Binding this site on a bacterial MIP18 family-like domain-containing protein meant covering a chemically mixed surface. Leucines, prolines and a methionine, spread over helices and loops, offered nonpolar packing, but acidic side chains and a tyrosine lay among them. A binder had to shield the greasy parts from water without leaving the polar groups buried and unpaired.

The target sequence was: MKLREKIIQRLKEVIDPETLVDVVSMGLIKNLNVTEEGNVSLEFQPSSSVCPLALPLALDIENALKTLSEIRDLSVTIRDHQMAVELNRYLKKERE

The starting binder, a nanobody, was: EVQLVESGGGLVQAGGSLRLSCVASGISVEDSVLAWYRQPPGNERDWVATIVLPFTFYADSVKGRFTVSRDNAKNTLYLQMNSLEPEDTATYYCWDYRRRIWGQGTLVTVSS

This is the structural model for those sequences.
Amino acid sequence: MKLREKIIQRLKEVIDPETLVDVVSMGLIKNLNVTEEGNVSLEFQPSSSVCPLALPLALDIENALKTLSEIRDLSVTIRDHQMAVELNRYLKKERE
Amino acid sequence: EVQLVESGGGLVQAGGSLRLSCVASGISVEDSVLAWYRQPPGNERDWVATIVLPFTFYADSVKGRFTVSRDNAKNTLYLQMNSLEPEDTATYYCWDYRRRIWGQGTLVTVSS
């Protein structure tokens, strides 16, 4: 199975607790890029610009993908949220 | 077993204040994503506030009047409600994001 397919399957395990639907099926994963070197980037678009669960879902996405040893570098960016700048700054400063 | 128990509700005059408590067991409030919701009589449950350190989020209708805080030693989440209005009348619920668990609620009645 290619890395891109493994990423999509792993992200289907991440469930939005308000809808009980996975983040892939809800269309919340945007611009997924995977290089041959294992560099992975994606954008997470919360269901609304005021979603109070944007940060915990973004962390769930990061943690799910960190279990894939083939990923050398991972970048998850929140988009289209009123606090995106602050939340993305926090994600970059995240402790282990 | 994870359990959330709300308390502190009651009857209060418009303009008054109340502090609600949500005591947790089986989880640590320090490490949890927790929220307050409320259900006005005859209406659906509405989101009020969420805490996910270091951030707190509030519904527009309560911003500036309500404050979420926690006491890790007592494993308790608080909702400080100031400048209460009759439209704040509702049963208030504590909710845990990870386990999808609700408390049983505490009734707040604001009289004019």
């Amino acid at each position: 199975m290619k890395l891109r397919e493994k990423i999509i399957q792993r992200l289907k395990e991440v469930i939005d607790p308000e809808t009980l639907v996975d983040v892939v099926s809800m269309g919340l994963i945007k611009n997924l890029n995977v290089t041959e070197e294992g560099n992975v980037s994606l954008e997470f678009q919360p269901s609304s610009s005021v979603c109070p669960l944007a940060l915990p879902l973004a962390l769930d996405i990061e943690n799910a993908l960190k279990t894939l040893s083939e990923i050398r570098d991972l970048s998850v960016t929140i988009r289209d949220h009123q606090m995106a700048v602050e939340l993305n700054r926090y994600l970059k400063k995240e402790r282990e | 077993e994870v359990q959330l128990v709300e308390s502190g509700g009651g009857l209060v005059q418009a303009g008054g204040s109340l502090r609600l408590s949500c005591v947790a067991s089986g989880i640590s409030v320090e490490d949890s994503v927790l929220a307050w919701y409320r259900q006005p009589p005859g209406n659906e449950r509405d989101w009020v506030a969420t805490i996910v350190l270091p951030f707190t989020f509030y519904a527009d209708s309560v911003k500036g009047r309500f404050t979420v805080s926690r006491d890790n030693a007592k494993n308790t989440l608080y909702l400080q409600m100031n400048s209460l209005e009759p439209e704040d009348t509702a049963t208030y619920y504590c909710w845990d994001y990870r386990r999808r668990i609700w408390g049983q609620g505490t009734l707040v009645t604001v009289s004019s």

Residues were numbered sequentially along each chain, without an antibody numbering scheme. All structures were computed, and every statement about binding came from a prediction of the interface, with nothing measured. Each step made substitutions in the best design so far, called the parent.

The first step was Y97R in the binder's CDR3, and as a result much affinity was predicted to be lost. The tyrosine had lain against target P17, L53 and P56 while hydrogen bonding to D60. Arginine could in principle pair with that aspartate, but the variant had no reliable placement on the target. A flexible, charged chain was probably a poor replacement for a ring among prolines and leucine.

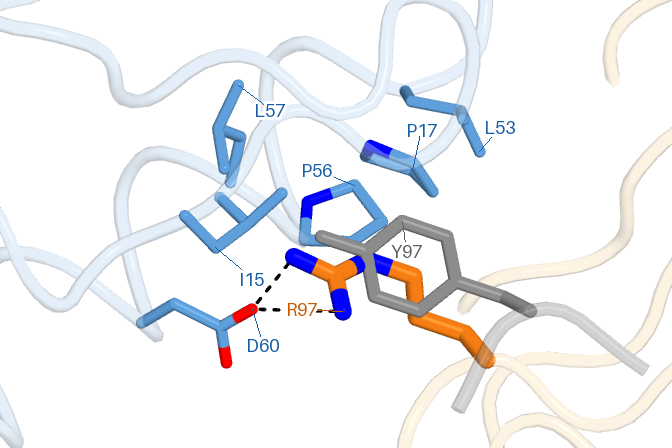
Y97R near target P17, L53, P56 and D60, with the old side chain in gray, the new one in orange and target residues in blue. Dashes in these pictures mark polar contacts in a single prediction; the text goes by what most predictions agree on, which may be fewer bonds.

With F55L in CDR2 and R100N in CDR3, the binder appeared in the model to bind far less tightly. Binder F55 had nestled among target L55, M83, E86, L87 and Y90, and binder R100 had rested on target P17. Leucine kept the nonpolar character but offered less surface, while asparagine shortened the reach toward the proline. The new complex was too uncertain to separate these effects.

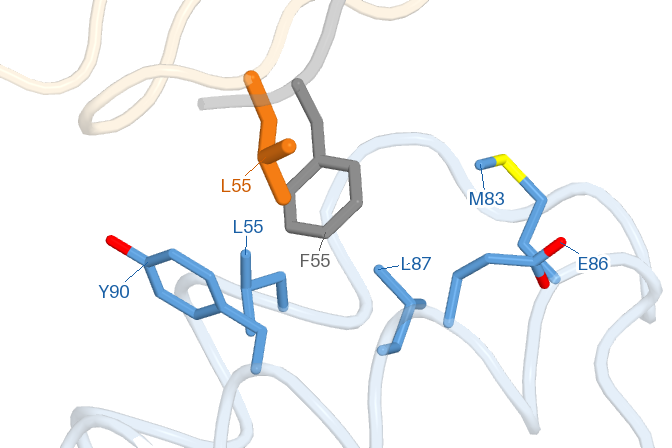
F55L beside target L55, M83, E86, L87 and Y90.

The modeled complex suggested that F55L together with F57L loosened binding relative to the parent. Binder F57 had covered target P52 and M83, sharing the methionine with binder F55. No dependable arrangement emerged for the two leucines. The result hinted that this patch needed the breadth of at least one of the rings, beyond mere hydrophobicity.

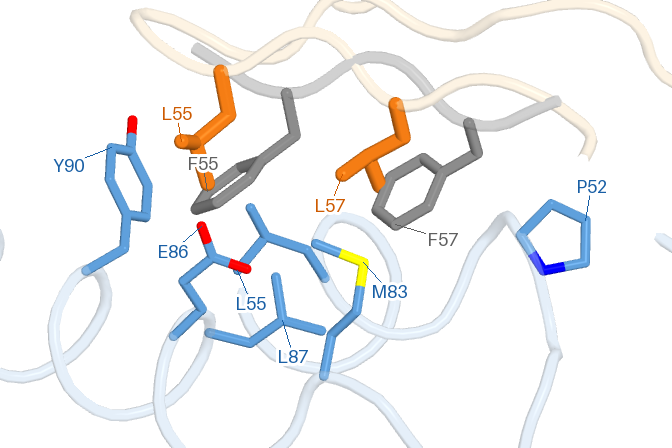
F55L and F57L with target P52, L55, M83, L87 and Y90.

After L53F in CDR2 and R100D in CDR3, predicted affinity was neither gained nor lost. Binder L53 had made a hydrogen bond through its backbone to target Y90, which the phenylalanine only grazed. Aspartate at binder position 100 gave up the contact with target P17. Unless the effects canceled, neither original side chain was essential. The starting design remained the parent.

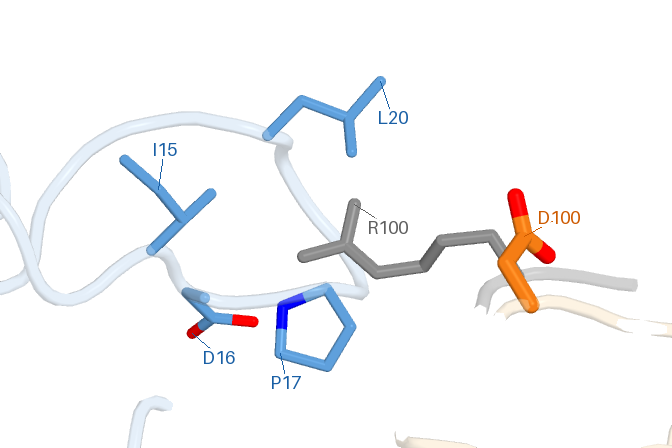
R100D near target I15, D16, P17 and L20.

With L53P and P54A, the binder was predicted to hold the target much more weakly. Both CDR2 positions had met target Y90, the first through its backbone and the second by packing. Proline lacks an amide hydrogen and restricts the chain, so shifting it by one position may have reshaped the loop, although the variant could not be positioned well enough to tell.

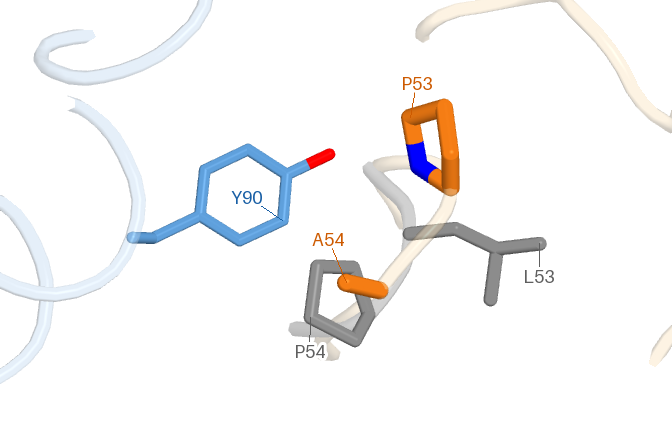
L53P and P54A laid onto the earlier design's pose, next to target Y90.

Modeling suggested that F57Y weakened binding. This substitution added just a hydroxyl to the CDR2 ring that had packed against target P52 and M83, yet the binding mode became uncertain. A hydroxyl needs both room and a hydrogen bond partner to repay the water it sheds, and this nonpolar spot may have lacked either.

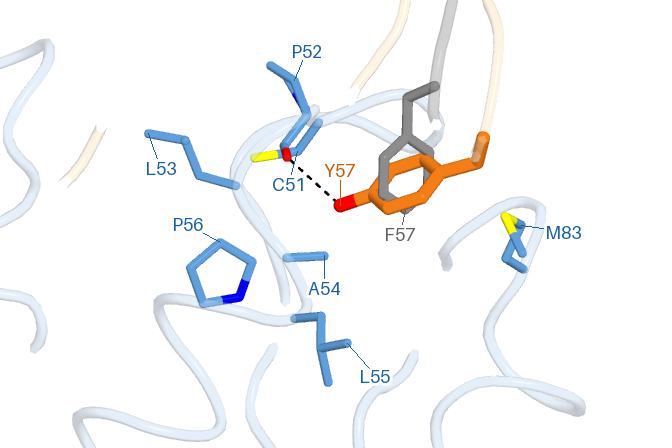
F57Y among target P52, L53, L55, P56 and M83.

As a result of Y97H, predicted affinity fell sharply. Histidine kept an aromatic ring and could form hydrogen bonds, but it was smaller and more polar than tyrosine. It was plausibly unable to cover target P17, L53 and P56 and still reach D60, though no trustworthy geometry was available to show this.

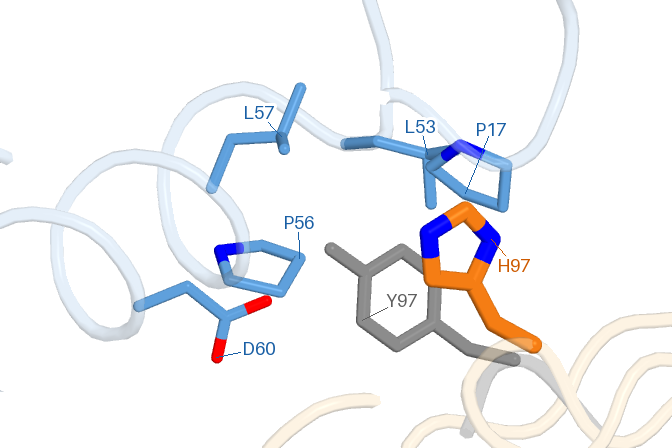
Y97H laid onto the earlier design's pose, with target P17, L53, P56 and D60.

With R98Q in CDR3, the computed binding was less tight. The arginine had formed a salt bridge with target D60, the same aspartate engaged by binder Y97. Glutamine could donate hydrogen bonds but was shorter and neutral, and the variant's position on the target was unresolved. Losing the charge pair was the simplest explanation.

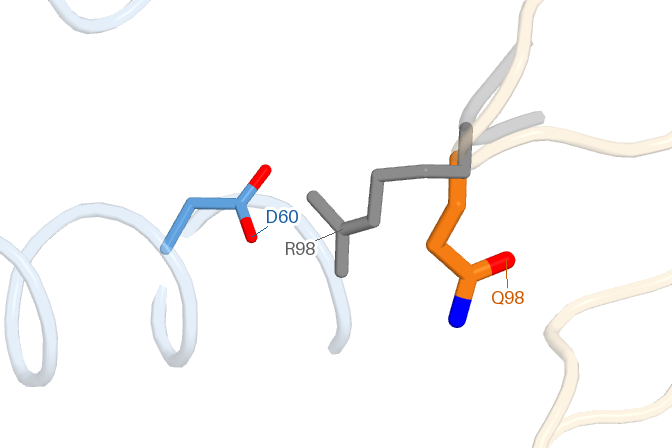
R98Q and target D60.

The modeled complex indicated that L53H tightened binding. The backbone hydrogen bond from this binder position to target Y90 was no longer seen, and the histidine merely brushed the tyrosine, so the contacts did not explain the gain. A more polar side chain may have suited the edge of the interface, where phenylalanine had brought no evident benefit. This variant became the parent.

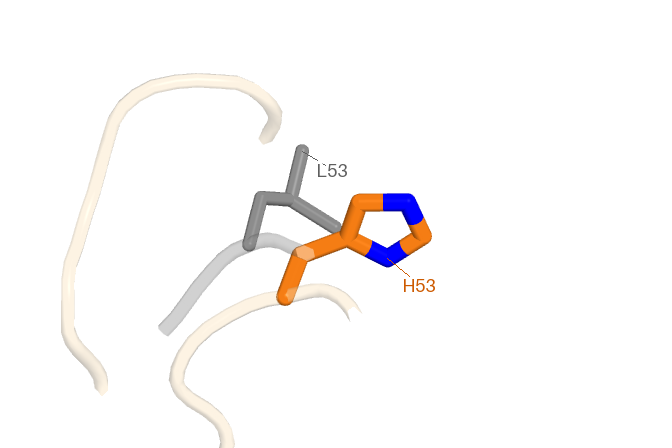
L53H, with no target residue close enough to be drawn.

Following S28N in CDR1, affinity was predicted to stay about where it was. Neither serine nor asparagine made a lasting contact with the target. Exchanging one small polar group for another away from the contact surface offered little new chemistry, and the substitution was not kept.

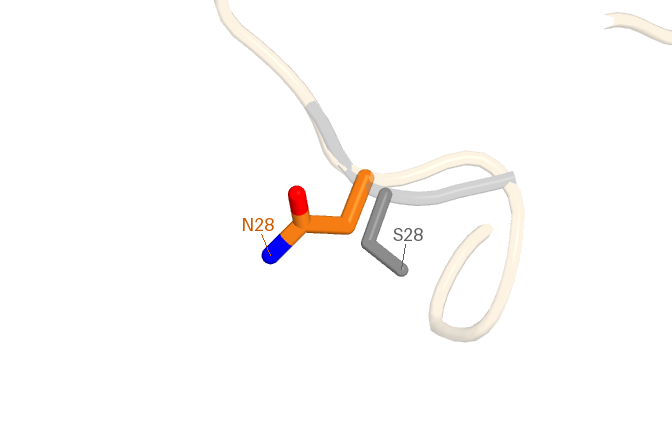
S28N, with no target residue near enough to show.

With R99S in CDR3, the binder appeared in the model to bind more tightly. Neither the arginine nor the serine engaged the target consistently, so direct contacts gave no reason. Removing the middle of three consecutive binder arginines might have eased repulsion within the loop. R99S was carried forward with L53H in the new parent.

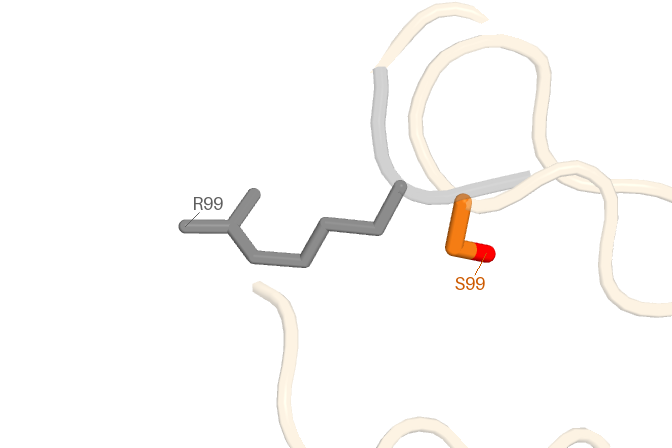
R99S, with no target residue within drawing range.

The prediction for F55L with R98K was a large loosening of binding versus that parent. Both substitutions were conservative, but one shrank the side chain facing target L55, M83, E86, L87 and Y90, and the other altered the salt bridge to target D60. Lysine kept the charge without arginine's flat, forked end. The model found no convincing fit, and either change could have been responsible.

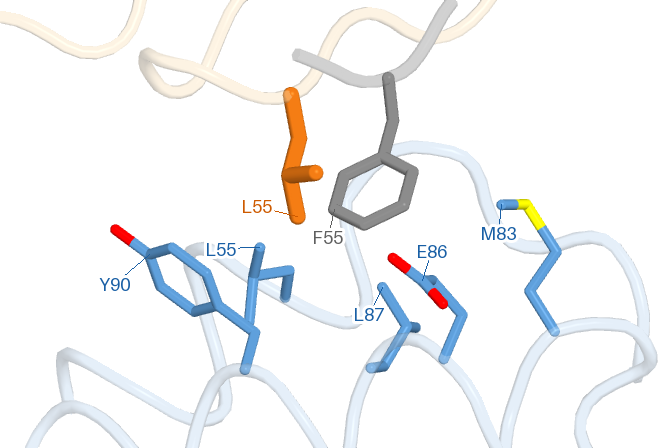
F55L facing target L55, M83, E86, L87 and Y90.

When S28N was made again, now alongside binder H53 and S99, predicted affinity was neither gained nor lost. The CDR1 position still had no persistent partner on the target with either side chain. It thus seemed indifferent to this exchange in both backgrounds, and the parent kept its serine.

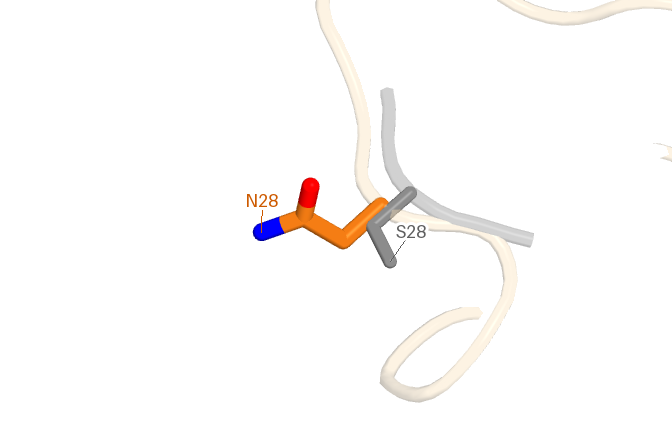
S28N in the newer parent, with no target residue close enough to appear.

With Y97W, the binder was expected to bind far less tightly. Tryptophan still lay against target P17, L53 and P56 and even reached target L57, but it lost the tyrosine's packing and hydrogen bond with D60. Nearby, binder W95 lost its own hold on target P17 and L53. The larger ring apparently gained its new contact at the expense of a polar anchor and a neighbor's fit.

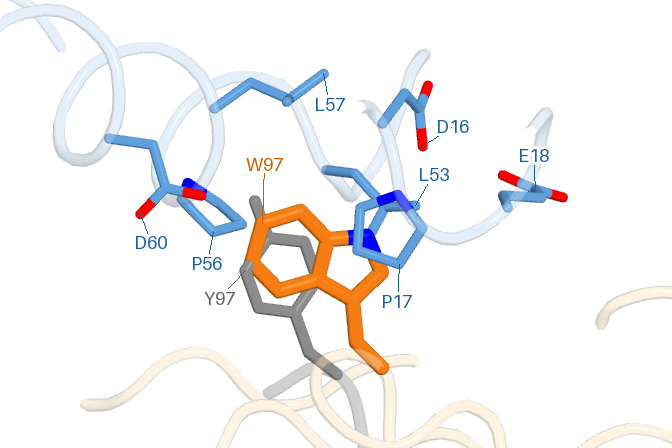
Y97W among target P17, L53, P56, L57 and D60.

The modeled complex suggested that P54E and T56E, both in CDR2, together strengthened binding. Binder E54 packed against target Y90 as the proline had, while binder position 56 stayed out of regular contact. The visible gain was next door, where binder H53 now both packed against target Y90 and hydrogen bonded to it. Releasing the proline's constraint may have let the loop settle, but neither glutamate was tested alone. Both joined the parent.

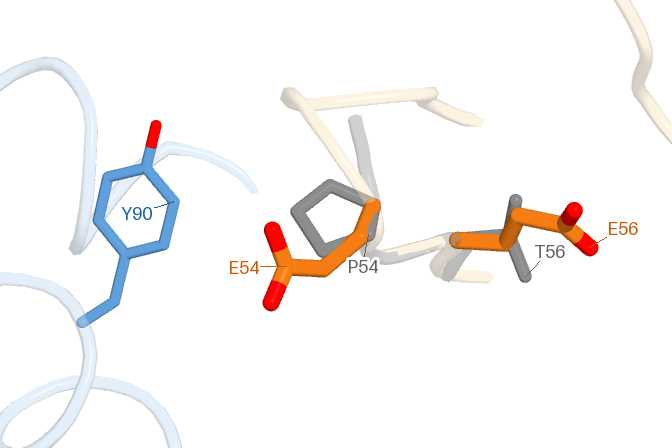
P54E and T56E near target Y90.

As a result of Y97F and R98H, the predicted loss of affinity was large. Phenylalanine kept a ring suited to target P17, L53 and P56 but lacked the hydroxyl that had bonded to D60. Histidine, short and mostly neutral, was unlikely to preserve the salt bridge. The binder's placement was uncertain, perhaps because both polar links to that aspartate had been compromised at once.

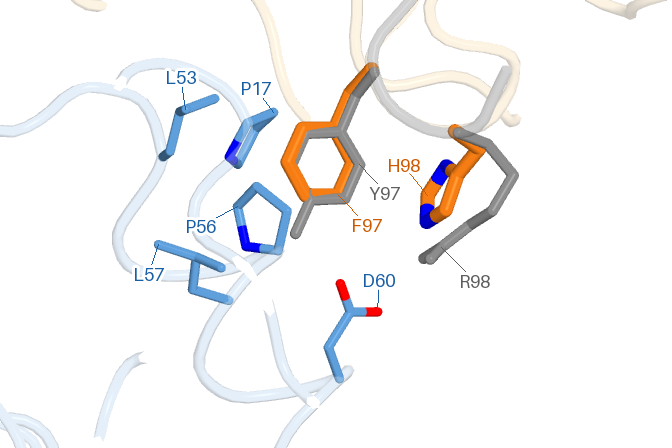
Y97F and R98H with target P17, L53, P56 and D60.

With E54Y and F55I, the modeled binder held the target much less tightly. Binder E54 had leaned on target Y90, and binder F55 on the same tyrosine along with target L55, M83, E86 and L87. The pair introduced bulk at one position and replaced a flat ring with a branched chain at the next. No credible binding mode resulted, suggesting that a neighboring aromatic could not stand in for the phenylalanine.

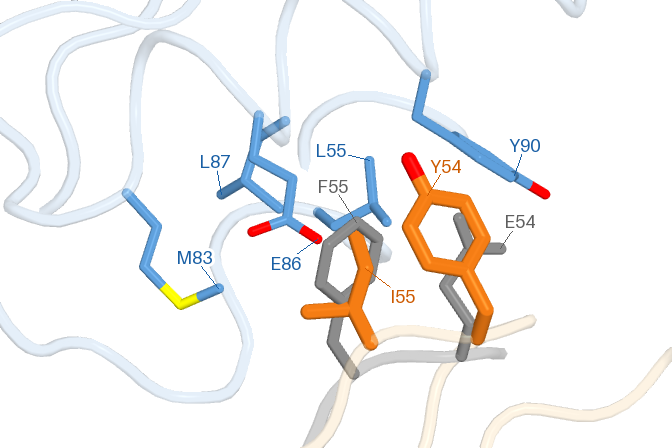
E54Y and F55I beside target L55, M83, L87 and Y90.

Modeling indicated that F55G with R98S greatly loosened binding. Glycine removed the side chain that had packed among target L55, M83, E86, L87 and Y90, and serine was too short and uncharged to reproduce the salt bridge to target D60. With anchors in both CDR2 and CDR3 stripped away, it was chemically unsurprising that no well-defined complex was obtained.

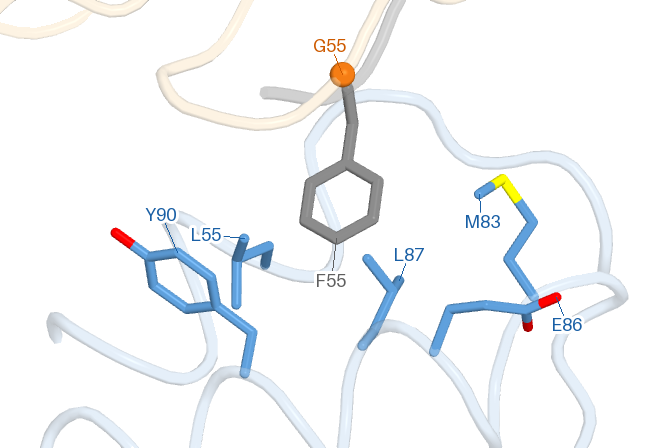
F55G laid onto the earlier design's pose, with target L55, M83, E86, L87 and Y90.

The best design overall carried L53H, P54E, T56E and R99S. It was predicted to bind far better than the starting nanobody, although confidence in its interface was only moderate.

Its sequence was: EVQLVESGGGLVQAGGSLRLSCVASGISVEDSVLAWYRQPPGNERDWVATIVHEFEFYADSVKGRFTVSRDNAKNTLYLQMNSLEPEDTATYYCWDYRSRIWGQGTLVTVSS

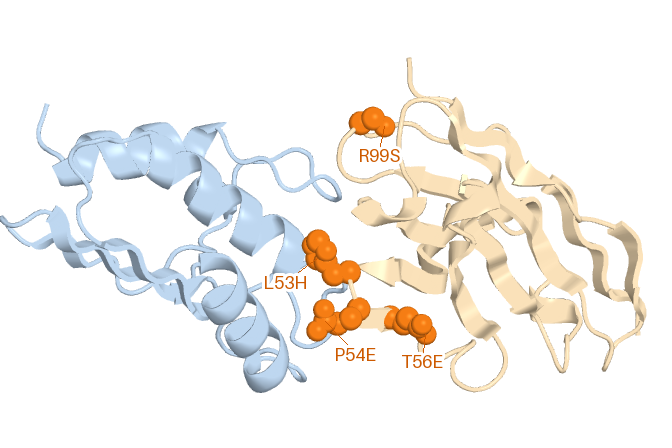
The whole final complex, with the target in pale blue, the binder in pale orange and the side chains that differ from the start as orange spheres.

The predictions favored keeping the central contacts and adjusting their surroundings. In CDR3, they favored tyrosine at binder position 97, with its ring against target P17, L53 and P56 and its hydroxyl at D60, and arginine at 98 to pair with that aspartate. In CDR2, they favored phenylalanine at 57 over target P52 and M83, and phenylalanine at 55 among target L55, M83, E86, L87 and Y90. Every variant lacking binder F55 fared worse, though each also carried another substitution.

Around this core, binder V33, W47, T50, V52 and W95 supplied packing against the target's prolines and leucines. Binder Y37 hydrogen bonded to target E18, and binder R100, though apparently replaceable, bonded to the backbone of target I15. The predicted gains came from polar residues at the margins: histidine at binder position 53 beside target Y90, the glutamate pair at 54 and 56, and serine at 99. The predictions argued against arginine, histidine or tryptophan at binder position 97, an added hydroxyl at 57, trading the CDR2 phenylalanines for smaller side chains, and weakening the polar links to target D60.